Mutations of a minibinder against an AbiEii/AbiGii toxin family protein

The surface covered by this binder combines exposed loops with parts of neighbouring helices, mixing charged side chains, accessible backbone and small nonpolar patches. It belongs to a nucleotidyl transferase of the AbiEii/AbiGii toxin family from Hymenobacter. The 73-residue minibinder meets it mainly through helices 1 and 3.

Target sequence: MAELHNTAALQAVAHGLGDMLPEVVFVGGATIGLYASRPAAPISRPTDDVDCIIELASYGAFAAMEERLRARGFRHDTESGVQIRWEYQGVPVDMMPTEATVLGFSNPWYPPGMATAQPYLLPDGTTIKILHPAYLLATKFCARQSRATDLRLSHDWEDIVYVCEERASLVEEVASAAADVRTYISDQCAEVLRQANKEELVEAVMSRDATVDSLLTTLHQLVALGSEQLNA

Starting binder sequence: MSRDELYYYYRRRLRRLFYRLGVRDIEFMERLLSELDNYFSDPGDYTGSEYREFFEELAERFFRYLERRRRRR

Backbone model:
């Protein structure tokens, strides 16, 4: 029950997308609770909006995608000035192409994240695609750096910590991911662990009433994945 | 998420900052919690982002207070 509001938003947008749904991967804060596998997982960070990525080949394809969204009842949010911002039945929706040259946006992990996306069955029986956990972490670490915020107040960091805390298989999933994303995650975790106030950075955003030690252990395990034993 | 659910989430999170990070200034804690309570009681048309931004302002004041206390050690 941890994500009733966020799940309802995902279901509404997925329904609106209709036959576009197979071309879309859901990303960002609304999906974070879907990654929890531990029993009695706490509620994840509340969010108002749904974020999606879609693969586009050309400008004409982007305009056709926009016409399909309008035909399905999505309304462009022209007041925000953000070209990727839409609204569906009261839900703000960002529809982000993975191709940087279309809108000048870029997260280098979106294209491989799209390619490795996984199905997820929502409670209403709708199947959506979400990022593989390694690419979720990588996109959040990348977004955090571009926002240049205090980690204790960073929603990207909060989401990273939530997944570290609540997804039992996370370390194994990152270990079996491609070497580039695995190394990136290892490097990012190591940077956090080098901070003198690393315990505070975790304590400020962690969800459970437990000590910080288990989360620091998980971060150390992720760092260890960058120290490859294979010498390949 | 409803206003009441957001209120519960952020109020709990603010209280956790005090208890987890060892700040025992009850007057300061009550002041920040009261500001949060008042903001959420306001019948205005705040978005979820606006509620989060207000929480972030309070959390930032908490961290500034915490840093000042640490420098006196």
């Amino acid at each position: 029950m941890a994500e009733l509001h966020n799940t309802a938003a995902l279901q509404a947008v997925a329904h609106g997308l209709g036959d576009m749904l197979p071309e879309v991967v859901f990303v960002g804060g609304a999906t974070i609770g879907l990654y929890a596998s531990r029993p009695a997982a706490p509620i994840s960070r509340p969010t108002d909006d749904v974020d999606c990525i879609i693969e586009l080949a050309s400008y004409g394809a982007f305009a056709a995608m926009e016409e399909r969204l309008r035909a399905r009842g999505f309304r462009h949010d022209t007041e925000s000035g953000v070209q990727i911002r839409w609204e569906y039945q009261g839900v703000p929706v960002d529809m982000m192409p993975t191709e940087a040259t279309v809108l000048g946006f870029s997260n280098p992990w979106y294209p491989p994240g799209m390619a490795t996306a996984q199905p997820y069955l929502l409670p209403d029986g709708t199947t959506i695609k979400i990022l593989h956990p390694a690419y979720l972490l990588a996109t959040k670490f990348c977004a955090r750096q571009s926002r240049a915020t205090d980690l204790r107040l960073s929603h990207d960091w909060e989401d990273i910590v939530y997944v570290c805390e609540e997804r039992a298989s996370l370390v194994e999933e990152v270990a079996s991911a491609a070497a580039d994303v695995r190394t990136y995650i290892s490097d990012q975790c190591a940077e956090v662990l080098r901070q003198a106030n690393k315990e505070e950075l975790v304590e400020a955003v962690m969800s459970r009433d437990a000590t910080v030690d288990s989360l620091l252990t998980t971060l150390h395990q992720l760092v260890a994945l960058g120290s490859e034993q294979l010498n390949a | 998420m409803s206003r009441d659910e957001l209120y519960y989430y952020y109020r709990r999170r603010l209280r956790r900052l005090f208890y987890r990070l060892g700040v025992r200034d009850i007057e300061f804690m009550e002041r920040l919690l009261s500001e949060l309570d008042n903001y959420f009681s306001d019948p205005g048309d705040y978005t979820g982002s606006e509620y989060r931004e207000f929480f972030e302002e309070l959390a930032e004041r908490f961290f500034r207070y915490l840093e000042r206390r640490r420098r006196r050690r």

Each mutation's effect is inferred from a predicted complex, so structures and outcomes alike are computed, not measured. Every variant is compared with the parent sequence, the best design up to that point.

1. The variant combining L17A, E60I and R70F comes out far behind in the prediction. In the parent sequence, Leu17 in helix 1 rests against target Ala204, while in helix 3 Glu60 touches target Leu153 and Arg70 forms a salt bridge with target Glu200. The variant cannot be placed reliably. A shortened nonpolar side chain and a lost charge pair are plausible causes, but the mutations cannot be separated.

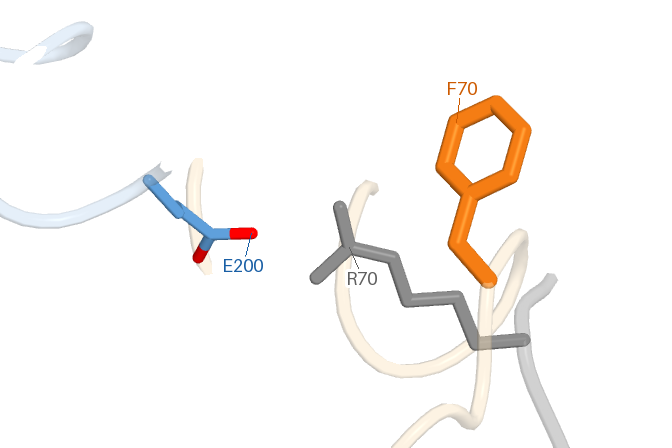
R70F near target Glu200, with the variant laid onto the earlier pose; the old side chain is gray, the new one orange and the target's residues blue. Each close-up shows one of several predicted models, with close polar atoms joined by dashes; only those that persist from model to model count as bonds in the text.

2. L21I alone puts the design far behind. Leu21 in helix 1 lies against target Glu200 and Glu203, whereas the variant has no dependable binding geometry. Isoleucine is equally large and nonpolar, which suggests a problem of shape: branching next to the backbone may suit this helical site poorly.

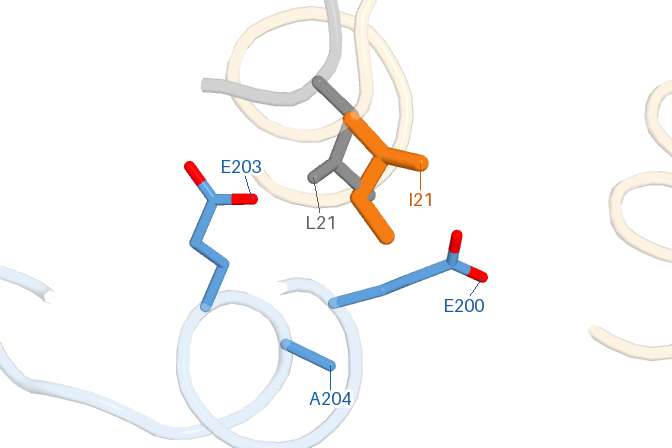
L21I beside target Glu200, Glu203 and Ala204.

3. With Y9H, S49Q and F63M, the variant falls far behind. Tyr9 in helix 1 covers target Ile43, Arg45 and Pro46 and hydrogen-bonds to Glu158. In helix 3, the Ser49 backbone bonds to target Asp48, and Phe63 meets target Arg152 and Leu153. Replacing two large aromatic side chains may remove useful packing, although the modelled complex is too uncertain to show new contacts.

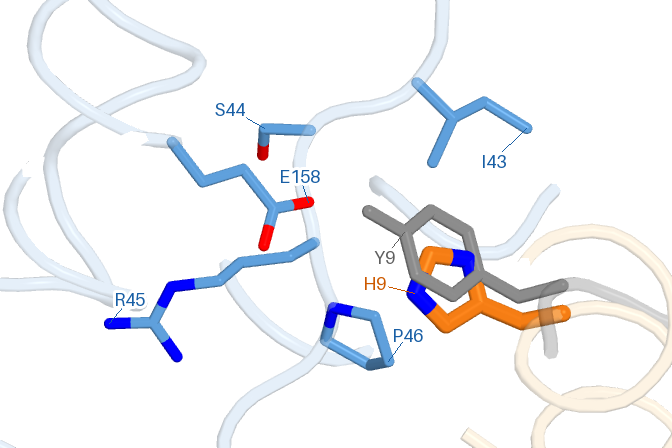
Y9H with target Ile43, Arg45, Pro46 and Glu158.

4. G48I comes out ahead in the prediction. Gly48 in helix 3 offers only a backbone hydrogen bond to target Asp48. Isoleucine keeps that bond and adds packing against target His5, Pro46, Thr47 and Asp48, probably filling space that glycine leaves empty. This apparently outweighs the loss of binder Arg13's bond to the target Ala204 backbone and binder Arg20's salt bridge to target Asp209. G48I enters the parent sequence.

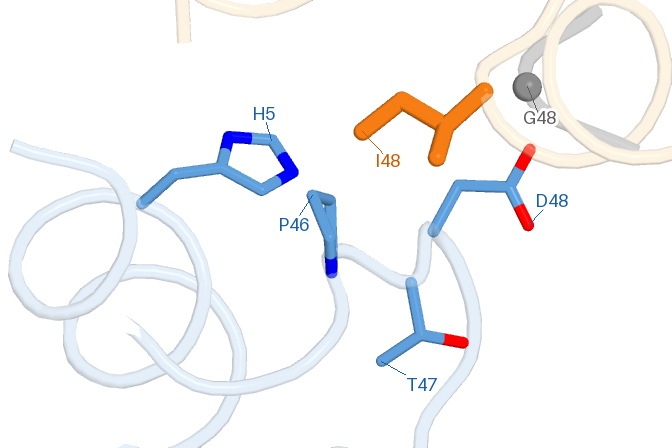
G48I among target His5, Pro46, Thr47 and Asp48.

5. Together, I48P, S49Q and E67K leave the variant far behind, with no trustworthy placement on the target. In the parent, helix 3 residues Ile48 and Ser49 hydrogen-bond to target Asp48, and Glu67 pairs with target Arg152. Proline cannot donate a backbone hydrogen bond, and lysine would bring positive charge toward that arginine. Either could explain the result, as could the longer side chain at binder position 49.

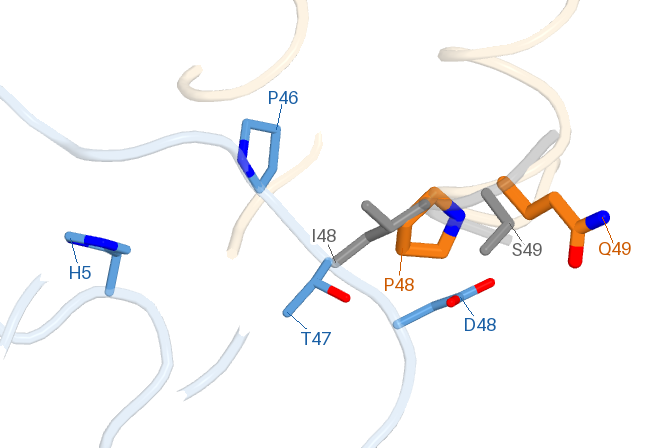
I48P and S49Q near target His5, Pro46, Thr47 and Asp48.

6. The prediction places R20Y with F63Y far behind. Binder Arg20 lies against target Met206 and bonds to the Ala210 backbone; tyrosine instead contacts target Glu200 and Glu203, bonding to the former's backbone. Binder Tyr63 keeps target Arg152 but exchanges Leu153 for Glu200. Despite some gains elsewhere, binder Arg16 loses its links to target Met206 and Asp209. A looser hold on this loop is a likely cause, though neither mutation is isolated.

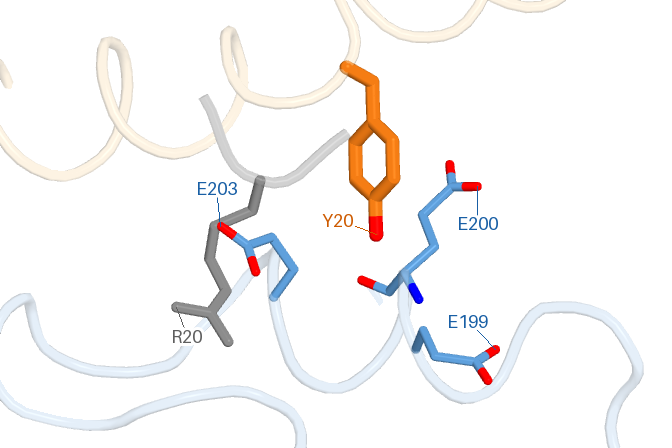
R20Y near target Glu199, Glu200 and Glu203, with the old binder laid onto the new pose.

7. L17A paired with E60L comes out behind. Binder Leu60 touches target Leu153 as glutamate does, but Ala17 no longer reaches target Ala204, and binder Arg20 loses its packing against target Met206. New contacts from binder Met1, Tyr9 and Arg12 do not compensate. The loss of leucine's bulk at position 17 is the more evident explanation, without excluding an effect of E60L.

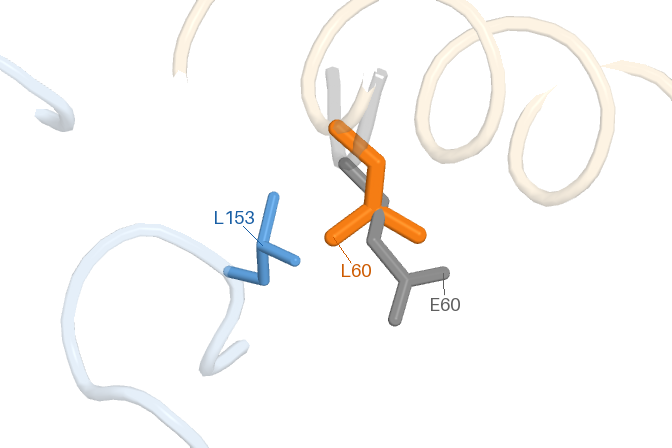
E60L beside target Leu153.

8. A variant carrying L6Q, Y9N and I48K finishes far behind the parent sequence. Binder Leu6 and Tyr9 in helix 1 and Ile48 in helix 3 all converge on target Pro46. Their replacements are polar or charged, and no reliable complex emerges. The proline ring probably needs nonpolar cover, although each position's share is unknown.

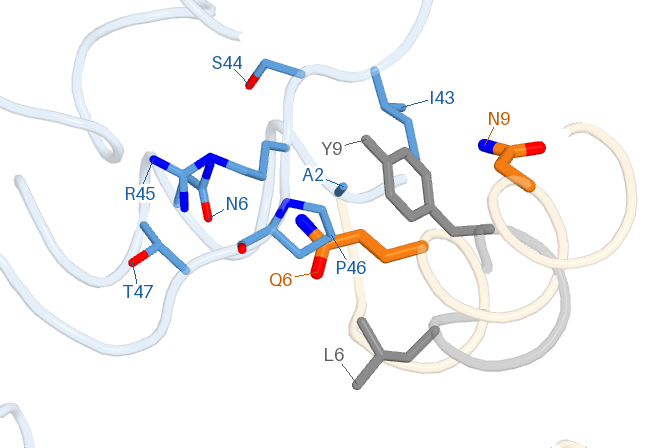
Y9N and L6Q near target Ile43, Arg45 and Pro46, with the variant laid onto the earlier pose.

9. L21F and E56R move the design ahead in the prediction. Binder Phe21 retains contact with target Glu200 and Glu203 and extends to Ala204. In helix 3, Glu56 only grazes target Leu153, whereas arginine settles against it. Binder Phe63 also reaches target Ala204, and the bonds from binder Arg16 and Arg20 to the target backbone rearrange. The broader ring and the longer side chain may both improve packing, and both are carried forward.

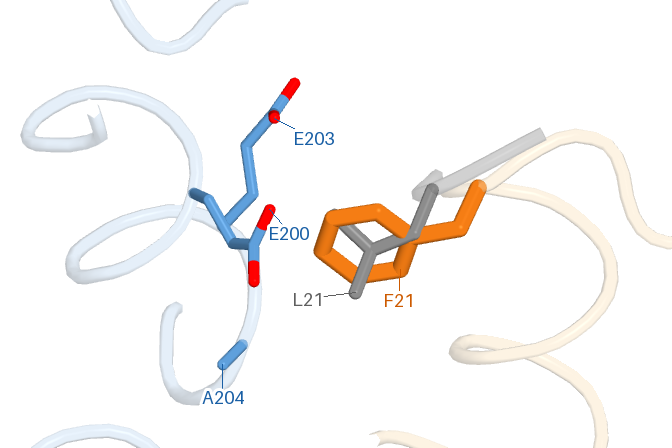
L21F with target Glu200, Glu203 and Ala204.

10. The single mutation L66A comes out behind. Neither leucine nor alanine at this helix 3 position makes a persistent contact with the target, so the contacts do not explain the result. A large side chain here may support the binder's own structure.

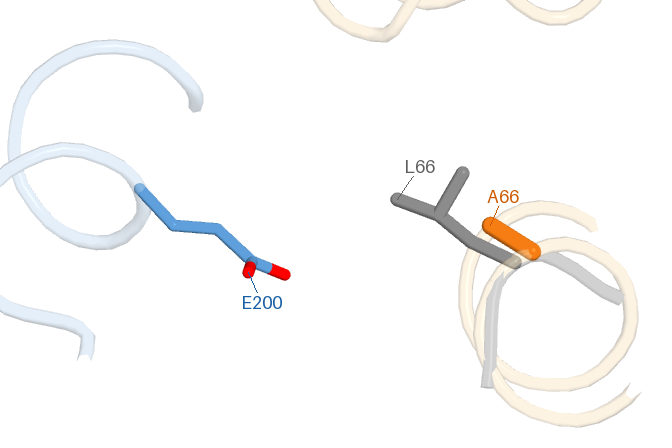
L66A near target Glu200.

11. Combining I48W with E60Y sets the variant behind. Binder Trp48 touches the same target residues as isoleucine, and binder Tyr60 remains against target Leu153. However, binder residues 48 and 49 both lose their hydrogen bonds to target Asp48. The bulky indole may push this part of helix 3 out of bonding range, though E60Y could also contribute.

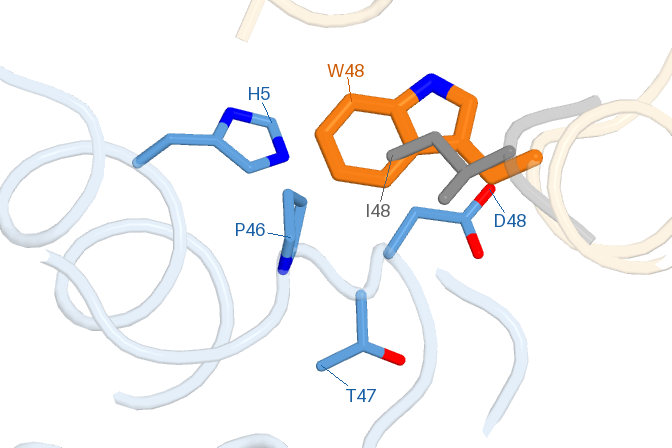
I48W among target His5, Pro46, Thr47 and Asp48.

12. R13Y, E67N and R70F come out far behind in the prediction. In the parent, Arg13 in helix 1 forms a salt bridge with target Glu158, binder Glu67 with target Arg152, and binder Arg70 with target Glu200. All the replacements are neutral, and the variant's position on the target becomes uncertain. These charge pairs therefore seem to matter collectively.

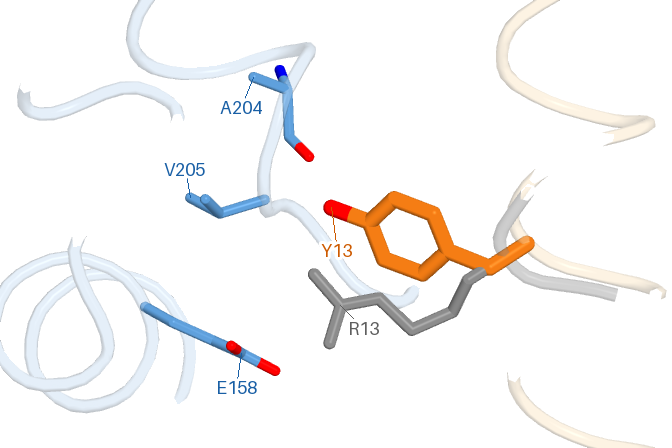
R13Y near target Glu158, Ala204 and Val205, with the variant laid onto the earlier pose.

13. With L6M, R56Q and E60D, the variant stays about level, and the parent sequence is retained. Binder Met6 still covers target Pro46, and binder Asp60 still touches target Leu153. Binder Gln56 trades packing against that leucine for a bond to its backbone. Elsewhere, binder Tyr10 and Arg13 gain contacts while Met1, Ile48 and Ser49 lose some, so the changes may cancel.

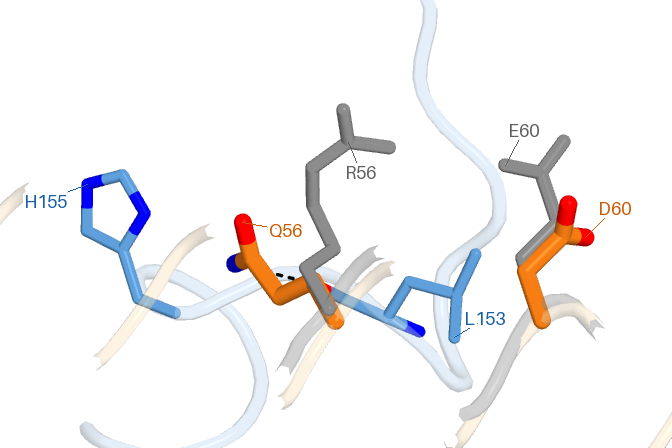
R56Q and E60D beside target Leu153 and His155.

14. The set E60R, L66Y and E67D comes out ahead. Unlike leucine, binder Tyr66 lies against target Glu200 and hydrogen-bonds to it. Binder Arg60 maintains contact with target Leu153, while binder Arg56 switches from packing against that residue to bonding with its backbone. Binder Asp67 preserves the salt bridge to target Arg152 and remains near the like-charged Glu200. Tyrosine's reach and hydroxyl offer a plausible, though not isolated, explanation. All three mutations join the parent sequence.

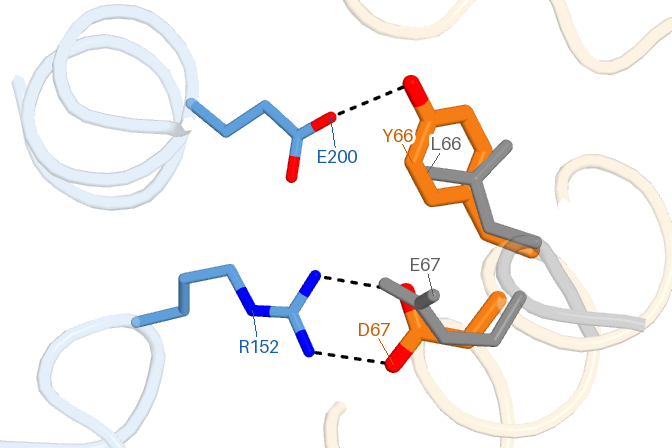
E67D and L66Y with target Arg152 and Glu200.

15. R13K, T47S and R70K leave the prediction essentially unchanged and are not adopted. Binder Lys13 and Lys70 keep the salt bridges to target Glu158 and Glu200, suggesting that positive charge matters more here than arginine's particular shape. In a binder loop, Ser47 only brushes target Asp48, as threonine does.

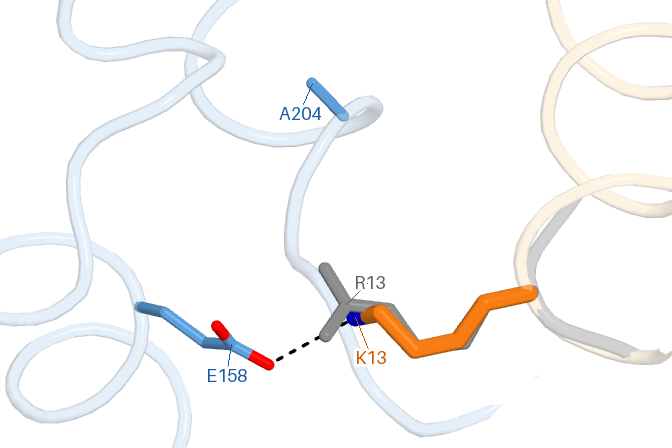
R13K near target Glu158 and Ala204.

The best design overall is variant 14, which carries L21F, G48I, E56R, E60R, L66Y and E67D and comes out far ahead of the starting binder in the prediction.

Final binder sequence: MSRDELYYYYRRRLRRLFYRFGVRDIEFMERLLSELDNYFSDPGDYTISEYREFFRELARRFFRYYDRRRRRR

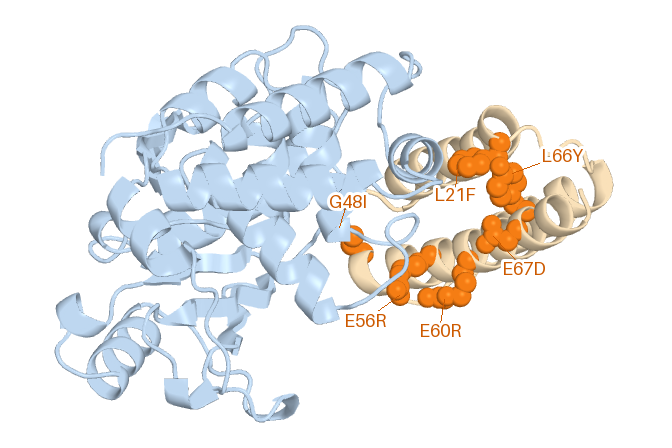
The whole final complex, with the target pale blue, the binder pale orange and the side chains that differ from the start shown as orange spheres.

The predictions favor nonpolar cover around target Pro46, supplied by binder Met1, Leu6, Tyr9 and Ile48, with the backbone bond to target Asp48 preserved. Isoleucine at position 48 is the only gain traced to a single mutation. Along the target helix bearing Glu200 and Ala204, they favor binder Leu17 and the aromatic Phe21, Phe63 and Tyr66, the last adding a hydrogen bond. They also favor complementary charges: binder Arg16 and Arg20 at the target loop around Asp209, arginine or lysine at binder positions 13 and 70 facing target Glu158 and Glu200, and an acid at position 67 facing target Arg152. Binder positions 56 and 60, beside target Leu153, appear more permissive.

The predictions disfavor isoleucine at binder position 21 and alanine at 66. Less certainly, because these changes come in combinations, they disfavor polar replacements around target Pro46, proline or tryptophan at binder position 48, alanine at 17, tyrosine at 20 or 63, and neutral residues in place of the salt-bridge partners.